The target is a bacterial DUF4406 domain-containing protein.

Target sequence: MLESEVVLKVYIIGPVTGCKDRNLGAFCDAAYRLAEAGYEPVIPHSVVPEDAGWPRALLASVHRMLECDGVAMLPGWEHSQGACVERGVCLDIGLPPIKTVEEWIECSR

Starting minibinder: QEEEEEEGEESEEELEEMYEKQADEFMGILEKRLKKRGLLSPKSPKKLRKIRRRFLKAMRAEQKAERERAQ

In silico complex, binder last:
């Protein structure tokens, strides 16, 4: 094996559409905190084209989310239609595990 | 004052057809990946129908919001 351990990928979900600057600050802040905790964060901004229509953006997001080891919820997710769909997939299917950013950080200990 | 919708191109029926096609596409991809990962169970059909319904509801809500922003 090239590397001795695999870092868990955690996809971050939360409000994007309709937010100022697509809420990038909040996503990057959460990503930074998750990285400090030893996770590999993934945000939709690096996966989904800015000019994709909402349905295509959500499809791309779910594709990538399902390849991650976990999903982290930002505050405000309950007001985002896309985040609610993504969360519903995780909960109904049971994987990937979904937690708040804070919960992921607590689990890293 | 604005009593009727824009029926210039049957936008309501065409939008619903588009939503259904996108929902089918979304569910097809989701189901395929879940199957590959061994995550489908006897309860999956109920869960998949629920997810599809949420997707459609969310898409309609986003379309409405986009219209309101565009006036």
């Amino acid at each position: 094996m090239l590397e001795s351990e695999v870092v868990l990928k955690v996809y971050i979900i939360g409000p994007v559409t309709g937010c100022k600057d697509r809420n990038l600050g909040a996503f990057c802040d959460a990503a930074y905190r998750l990285a400090e905790a030893g996770y590999e964060p993934v945000i939709p901004h690096s996966v989904v084209p800015e000019d994709a229509g909402w349905p295509r953006a959500l499809l791309a997001s779910v594709h990538r989310m399902l390849e991650c080891d976990g999903v982290a919820m930002l505050p405000g997710w309950e007001h985002s239609q896309g985040a609610c769909v993504e969360r519903g997939v995780c909960l109904d299917i049971g994987l990937p595990p979904i937690k708040t950013v804070e919960e992921w950080i607590e689990c890293s200990r | 004052q604005e009593e009727e919708e824009e029926e210039g191109e049957e936008s309501e029926e065409e939008l619903e057809e588009m939503y259904e096609k996108q929902a089918d596409e979304f569910m097809g991809i989701l189901e395929k990946r879940l199957k590959k990962r061994g995550l489908l169970s006897p309860k999956s059909p109920k869960k998949l129908r629920k997810i599809r319904r949420r997707f459609l509801k969310a898409m309609r809500a986003e379309q409405k919001a986009e219209r309101e922003r565009a006036q």

All structures and binding outcomes described here are computational predictions, and none has been measured.

The first variant made the change F26->Y in the binder's first helix, where the phenylalanine lay against target L59 and V62. It was predicted to bind far worse than the starting design, which remained the template, the best design so far. No reliable bound structure emerged, but a hydroxyl is plausibly costly to bury among these nonpolar side chains.

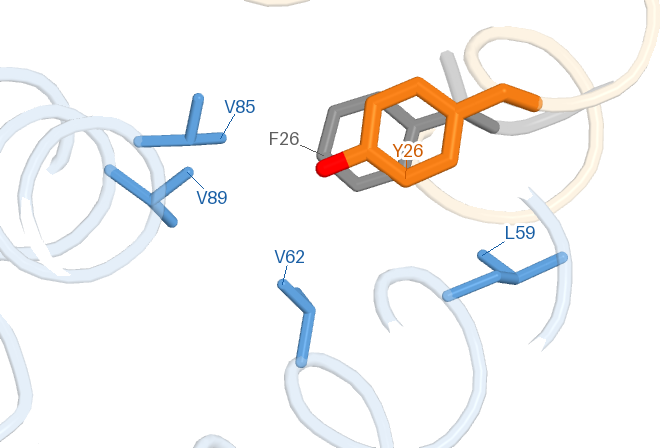
F26->Y is shown with the old side chain in gray, the new one in orange, and target L59, V62, V85 and V89 in blue. Dashes in these pictures mark polar contacts in a single prediction; the discussion ignores those that don't recur across predictions.

In the second helix, K50->R changed a lysine salt-bridged to target D92, and M59->Q a methionine resting on target W54 and P55. The pair was predicted to bind better and became the template. Binder R50 kept the salt bridge, while Q59 touched only target W54. Arginine may pair more favorably with the carboxylate, though neither change was tested alone.

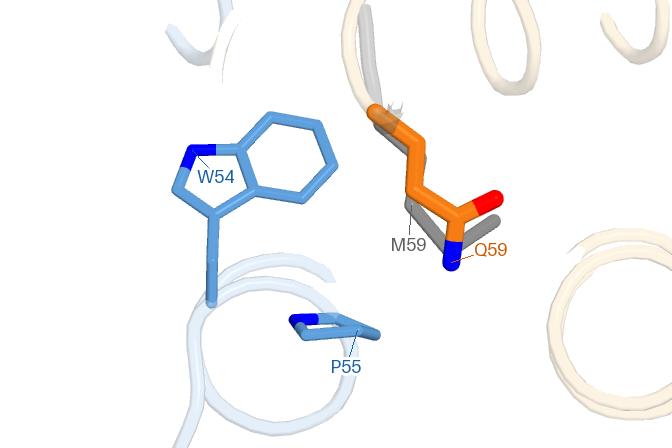
M59->Q is shown beside target W54 and P55.

L30->W and R37->I altered the first helix, where the leucine grazed target V62, L66 and V89 and the arginine hydrogen-bonded to the backbone of target L66. Predicted binding was far worse, and the binder could not be placed with confidence. An oversized tryptophan, the removal of a hydrogen-bond donor, or both could be responsible.

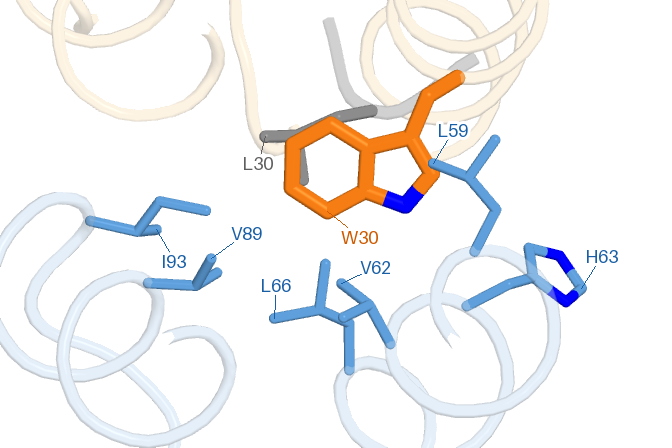
L30->W is shown among target L59, V62, H63, L66, V89 and I93.

R54->Q and E62->Q neutralized two charges on the second helix: an arginine paired with target D92, and a glutamate lying against target T17, W54 and Q81. This variant was predicted to bind worse. Binder Q54 touched target V85 and hydrogen-bonded to the backbone of C84, while binder Q62 retained only target W54. The new contacts apparently did not make up for those lost.

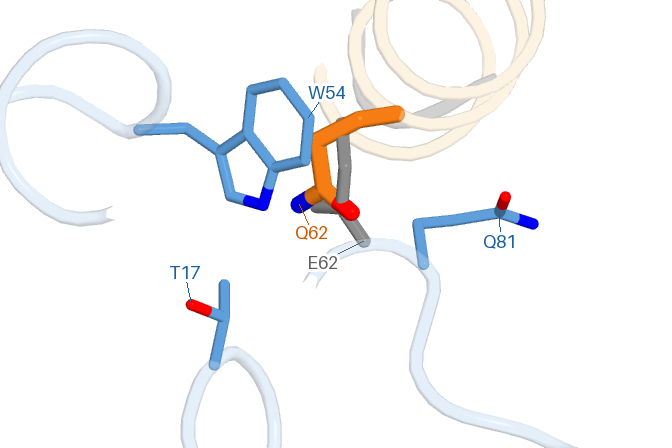
E62->Q is shown with target T17, W54 and Q81.

E62->Q was then made alone, at the same site beside target T17, W54 and Q81. It too was predicted to bind worse. The glutamine again touched only W54, and elsewhere binder R33 lost a hydrogen bond to target H63 and binder F55 lost contact with target W54. Since glutamine and glutamate are nearly the same size, the carboxylate itself probably matters.

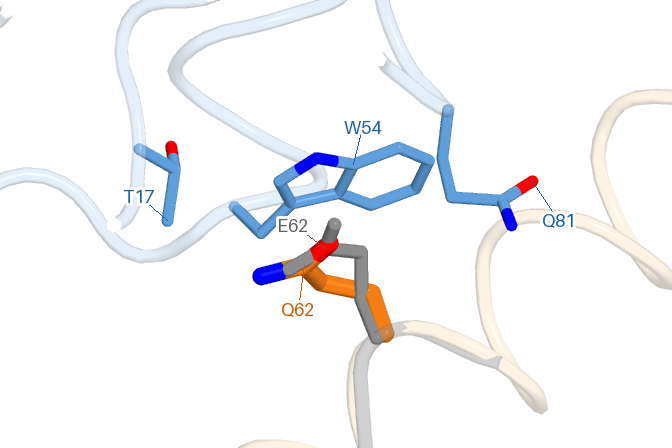
The single change E62->Q is shown near target T17, W54 and Q81.

On the first helix, E25->L replaced a glutamate salt-bridged to target R56, and L30->F enlarged the leucine that skimmed target V62, L66 and V89. Modelled binding was worse. Binder F30 settled against all three and target I93, but L25 found no lasting partner. The lost salt bridge may have outweighed the added packing, or the ring may have fitted poorly.

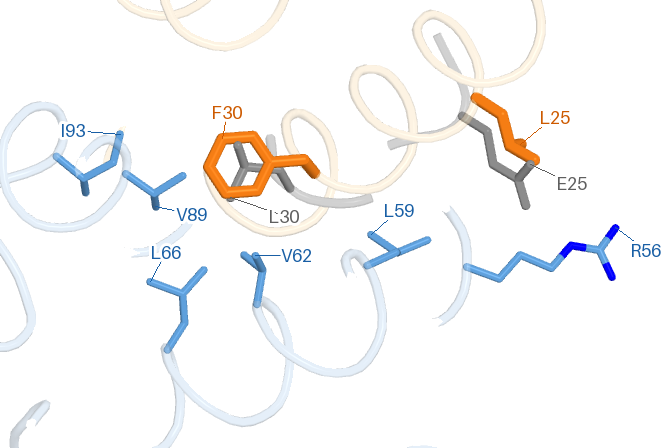
L30->F and E25->L are shown with target R56, L59, V62, L66, V89 and I93.

The next variant combined A61->K, at a second-helix alanine touching target Q81, with E62->Q, at the glutamate on target T17, W54 and Q81. It was predicted to bind worse. The lysine still met Q81, and the glutamine once more kept only W54. As E62->Q alone had a similar outcome, the lysine showed no clear effect of its own.

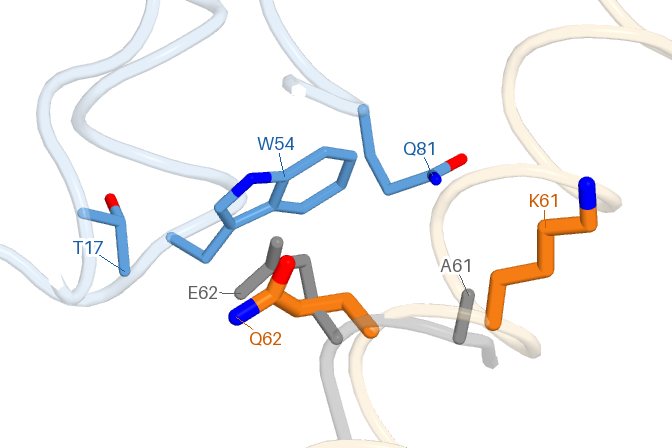
E62->Q and A61->K are shown beside target T17, W54 and Q81.

Q22->N shortened a first-helix side chain that rested on target P55. Predicted to bind better, this variant became the template. The asparagine touched the same proline, so the contacts do not explain the gain, though a shorter amide may give up less freedom on binding.

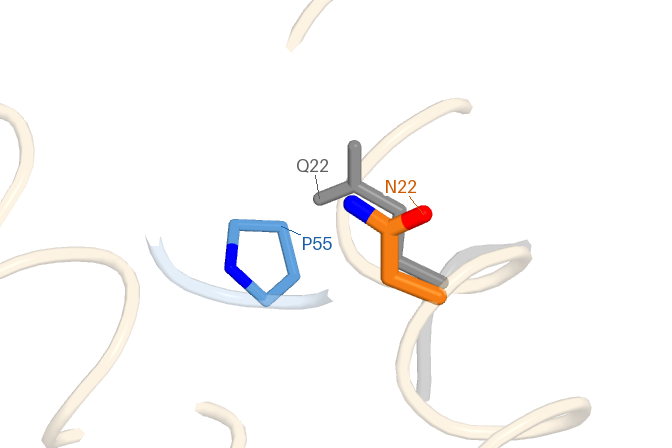
Q22->N is shown next to target P55.

F55->I and R69->I changed the second helix, where the phenylalanine lay against target W54, P55 and L58 and the arginine against target G18. The variant was predicted to bind far worse. Binder I55 met only target V85, and I69 scarcely reached G18. A smaller, branched side chain probably cannot cover the patch the ring did, although the change at 69 may share the blame.

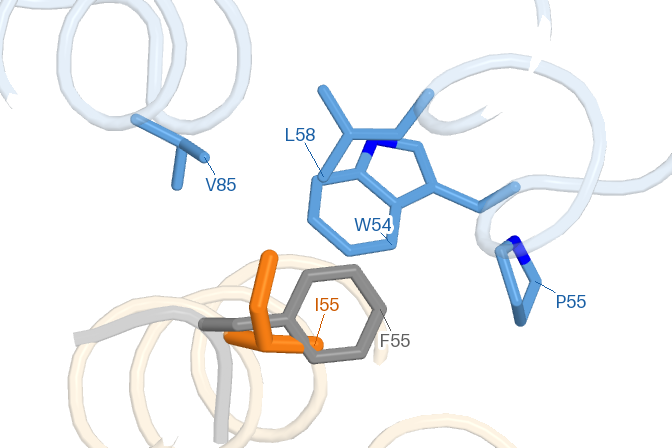
F55->I is shown with target W54, P55, L58 and V85.

M27->V changed a first-helix residue with no stable target contact, while I51->V trimmed a second-helix isoleucine seated on target V89, D92 and I93. The prediction was for worse binding. Binder V27 stayed off the target, V51 no longer reached target V89, and binder R33 and K47 lost polar contacts. The shortened reach at 51 is a plausible cause, but valine's low helix propensity could also matter at 27.

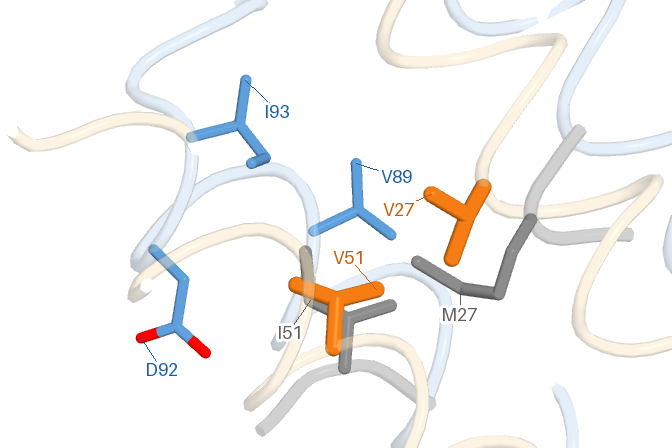
I51->V and M27->V are shown with target V89, D92 and I93.

Q1->N altered the binder's N-terminal residue, which made no persistent contact with the target. Predicted binding was about the same, and the template was kept. The asparagine also stayed clear. The salt bridge from binder R33 to target E67 disappeared, suggesting that it contributed little.

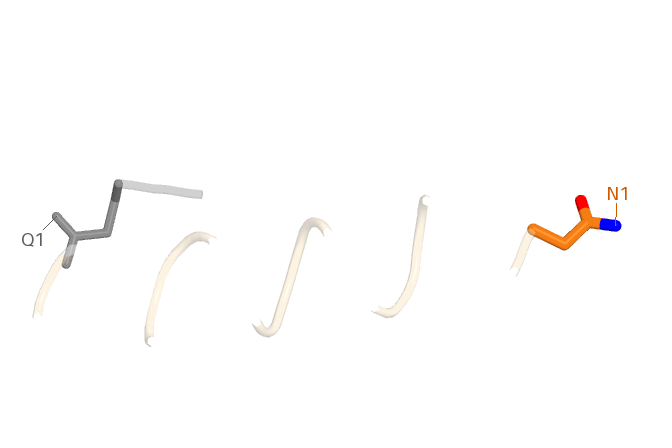
Q1->N is shown with the old binder laid onto the new pose and no target residue near enough to draw.

R54->G and R69->Q removed two second-helix arginines, the first paired with target D92 and the second touching target G18. This variant was predicted to bind worse. The glycine only brushed target V85, and the glutamine had no stable partner. Losing the arginine contacts probably hurt, and glycine may also have loosened the helix.

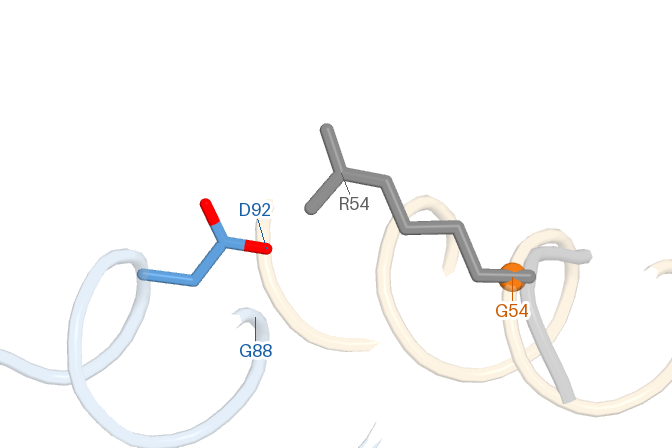
R54->G is shown near target G88 and D92.

L34->S replaced a first-helix leucine lying on target I93, and A58->W a second-helix alanine facing target W54 and Q81. Together they were predicted to bind far worse. The serine hardly reached I93, whereas the tryptophan spread over target W54, P55, L58, Q81 and V85. Binder I51, F55 and A61 each lost a contact, which suggests that the bulky ring displaced its neighbors, though the missing leucine could also have contributed.

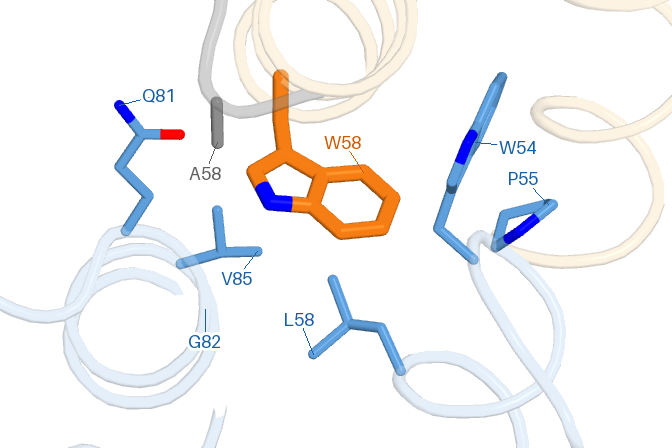
A58->W is shown among target W54, P55, L58, Q81, G82 and V85.

A58->W, at the alanine facing target W54 and Q81, was next paired with I51->L, at the isoleucine on target V89, D92 and I93. Predicted binding was again far worse. The tryptophan made broad contact, but binder L51 missed target I93, and binder N22, R33 and R37 lost contacts along the first helix. Two large setbacks sharing A58->W point to crowding at 58, although that change was never isolated.

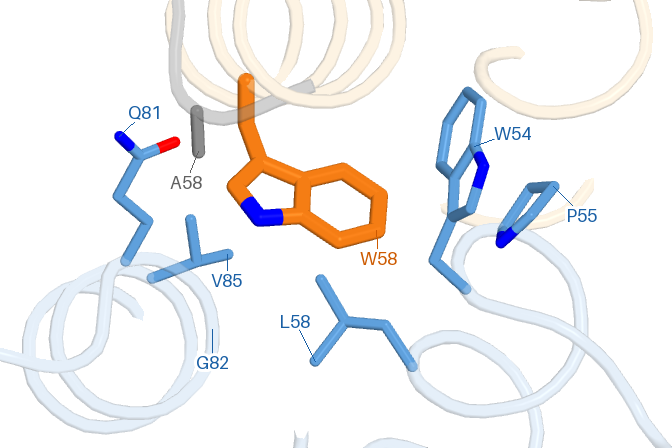
A58->W is shown in this variant with target W54, P55, L58, Q81, G82 and V85.

R54->L and E62->L put leucines in place of the arginine bridging to target D92 and the glutamate touching target T17 and W54. The result was predicted to bind far worse, with no dependable model of the complex. Leucine can form neither salt bridges nor side-chain hydrogen bonds, which may be why this pair fared worse than the two glutamines.

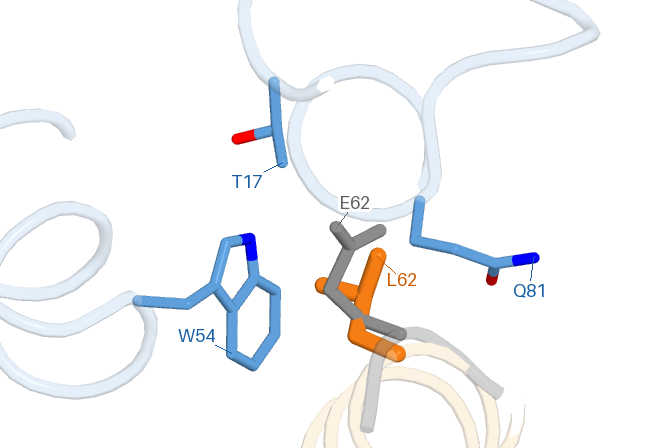
E62->L is shown beside target T17, W54 and Q81.

I51->L, at the isoleucine on target V89, D92 and I93, was also combined with E62->F, at the glutamate on target T17 and W54. The variant was predicted to bind worse. Both new side chains kept those partners, and the leucine added target G88, so the local contacts do not explain the decline. Loss of the carboxylate would fit the earlier changes at 62.

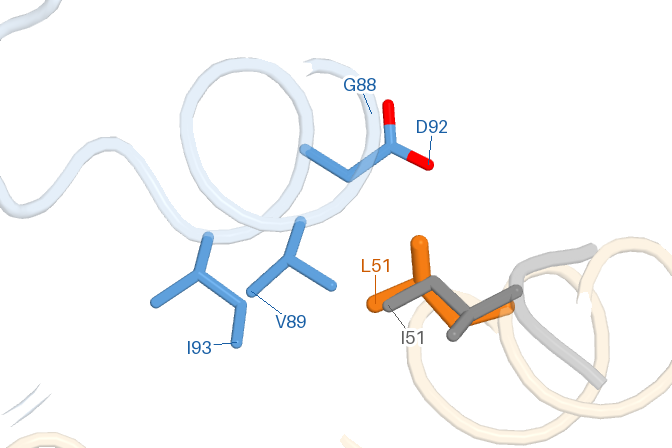
I51->L is shown with target G88, V89, D92 and I93.

F26->L replaced the first-helix ring, which in this template touched target L59, V62 and V85, and K35->R changed a lysine with no stable target contact. This variant was predicted to bind far better and became the template. Binder L26 kept target L59 and V62, while R35 remained unengaged. Binder Q59 gained target P55, and binder R33 exchanged its contacts with target H63 and E67 for a hydrogen bond to the backbone of L66. The smaller leucine may have let the helices seat better, but a contribution from R35 cannot be excluded.

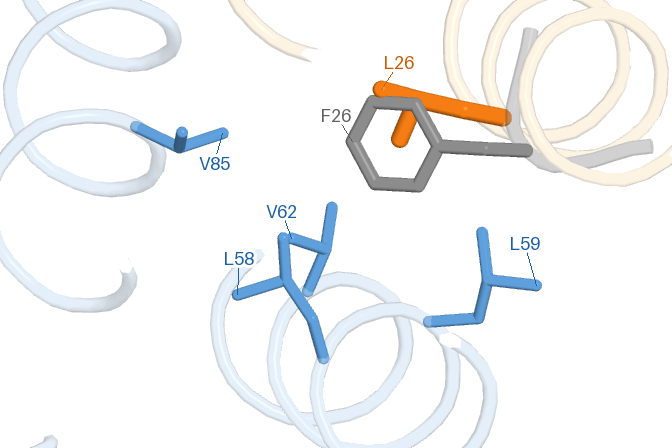
F26->L is shown among target L58, L59, V62 and V85.

Q1->N was tried on the new template, whose N-terminal glutamine still had no steady partner on the target. Predicted binding was essentially unchanged, and the change was not kept. The asparagine likewise made no lasting contact, as expected for a position outside the interface.

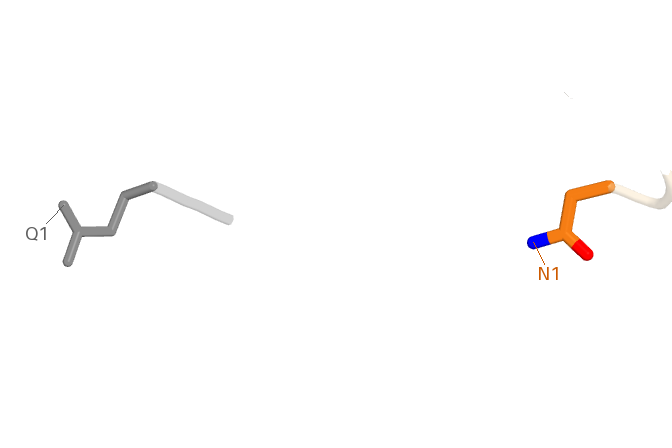
Q1->N is shown with the old binder superposed on the new pose and no target residue within drawing range.

The best design overall was the template carrying Q22->N, F26->L, K35->R, K50->R and M59->Q. It was predicted to bind far better than the start, and its interface was modelled with confidence.

Final sequence: QEEEEEEGEESEEELEEMYEKNADELMGILEKRLRKRGLLSPKSPKKLRRIRRRFLKAQRAEQKAERERAQ

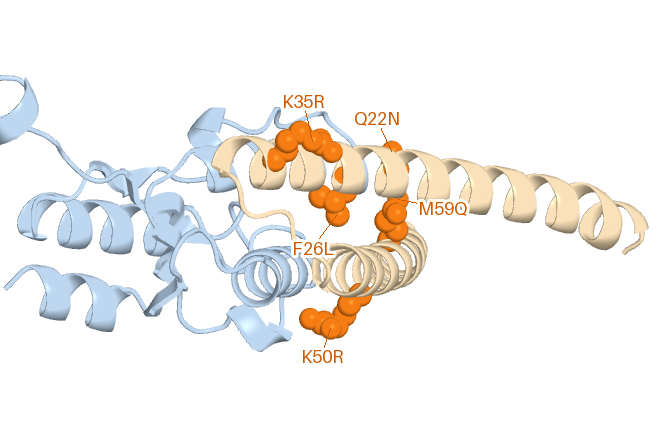
The final complex is shown with the target in pale blue, the binder in pale orange, and side chains that differ from the start as orange spheres.

The predictions favor a binder whose two helices cover the target's nonpolar surface with closely sized side chains. On the first helix, that means leucine at 26 against target L59 and V62, a short amide at 22 on target P55, and probably leucine at 34 on target I93. On the second, they favor isoleucine at 51 on target V89, phenylalanine at 55 against target W54 and L58, and a small residue at 58, with glutamine accommodated at 59. Around this core, they favor arginines at 50 and 54 for target D92, glutamate at 25 for target R56, and glutamate at 62 beside target W54.

The predictions argue against tyrosine at binder position 26, aromatic bulk at 30 or 58, smaller side chains at 51 or 55, and removing the charge at 54 or 62. Added contacts alone were a poor guide, since larger rings often touched more of the target in variants predicted to bind worse. The preferences at 22 and 62 and the penalty for tyrosine at 26 rest on single changes, while the rest are inferred from paired changes and are less certain.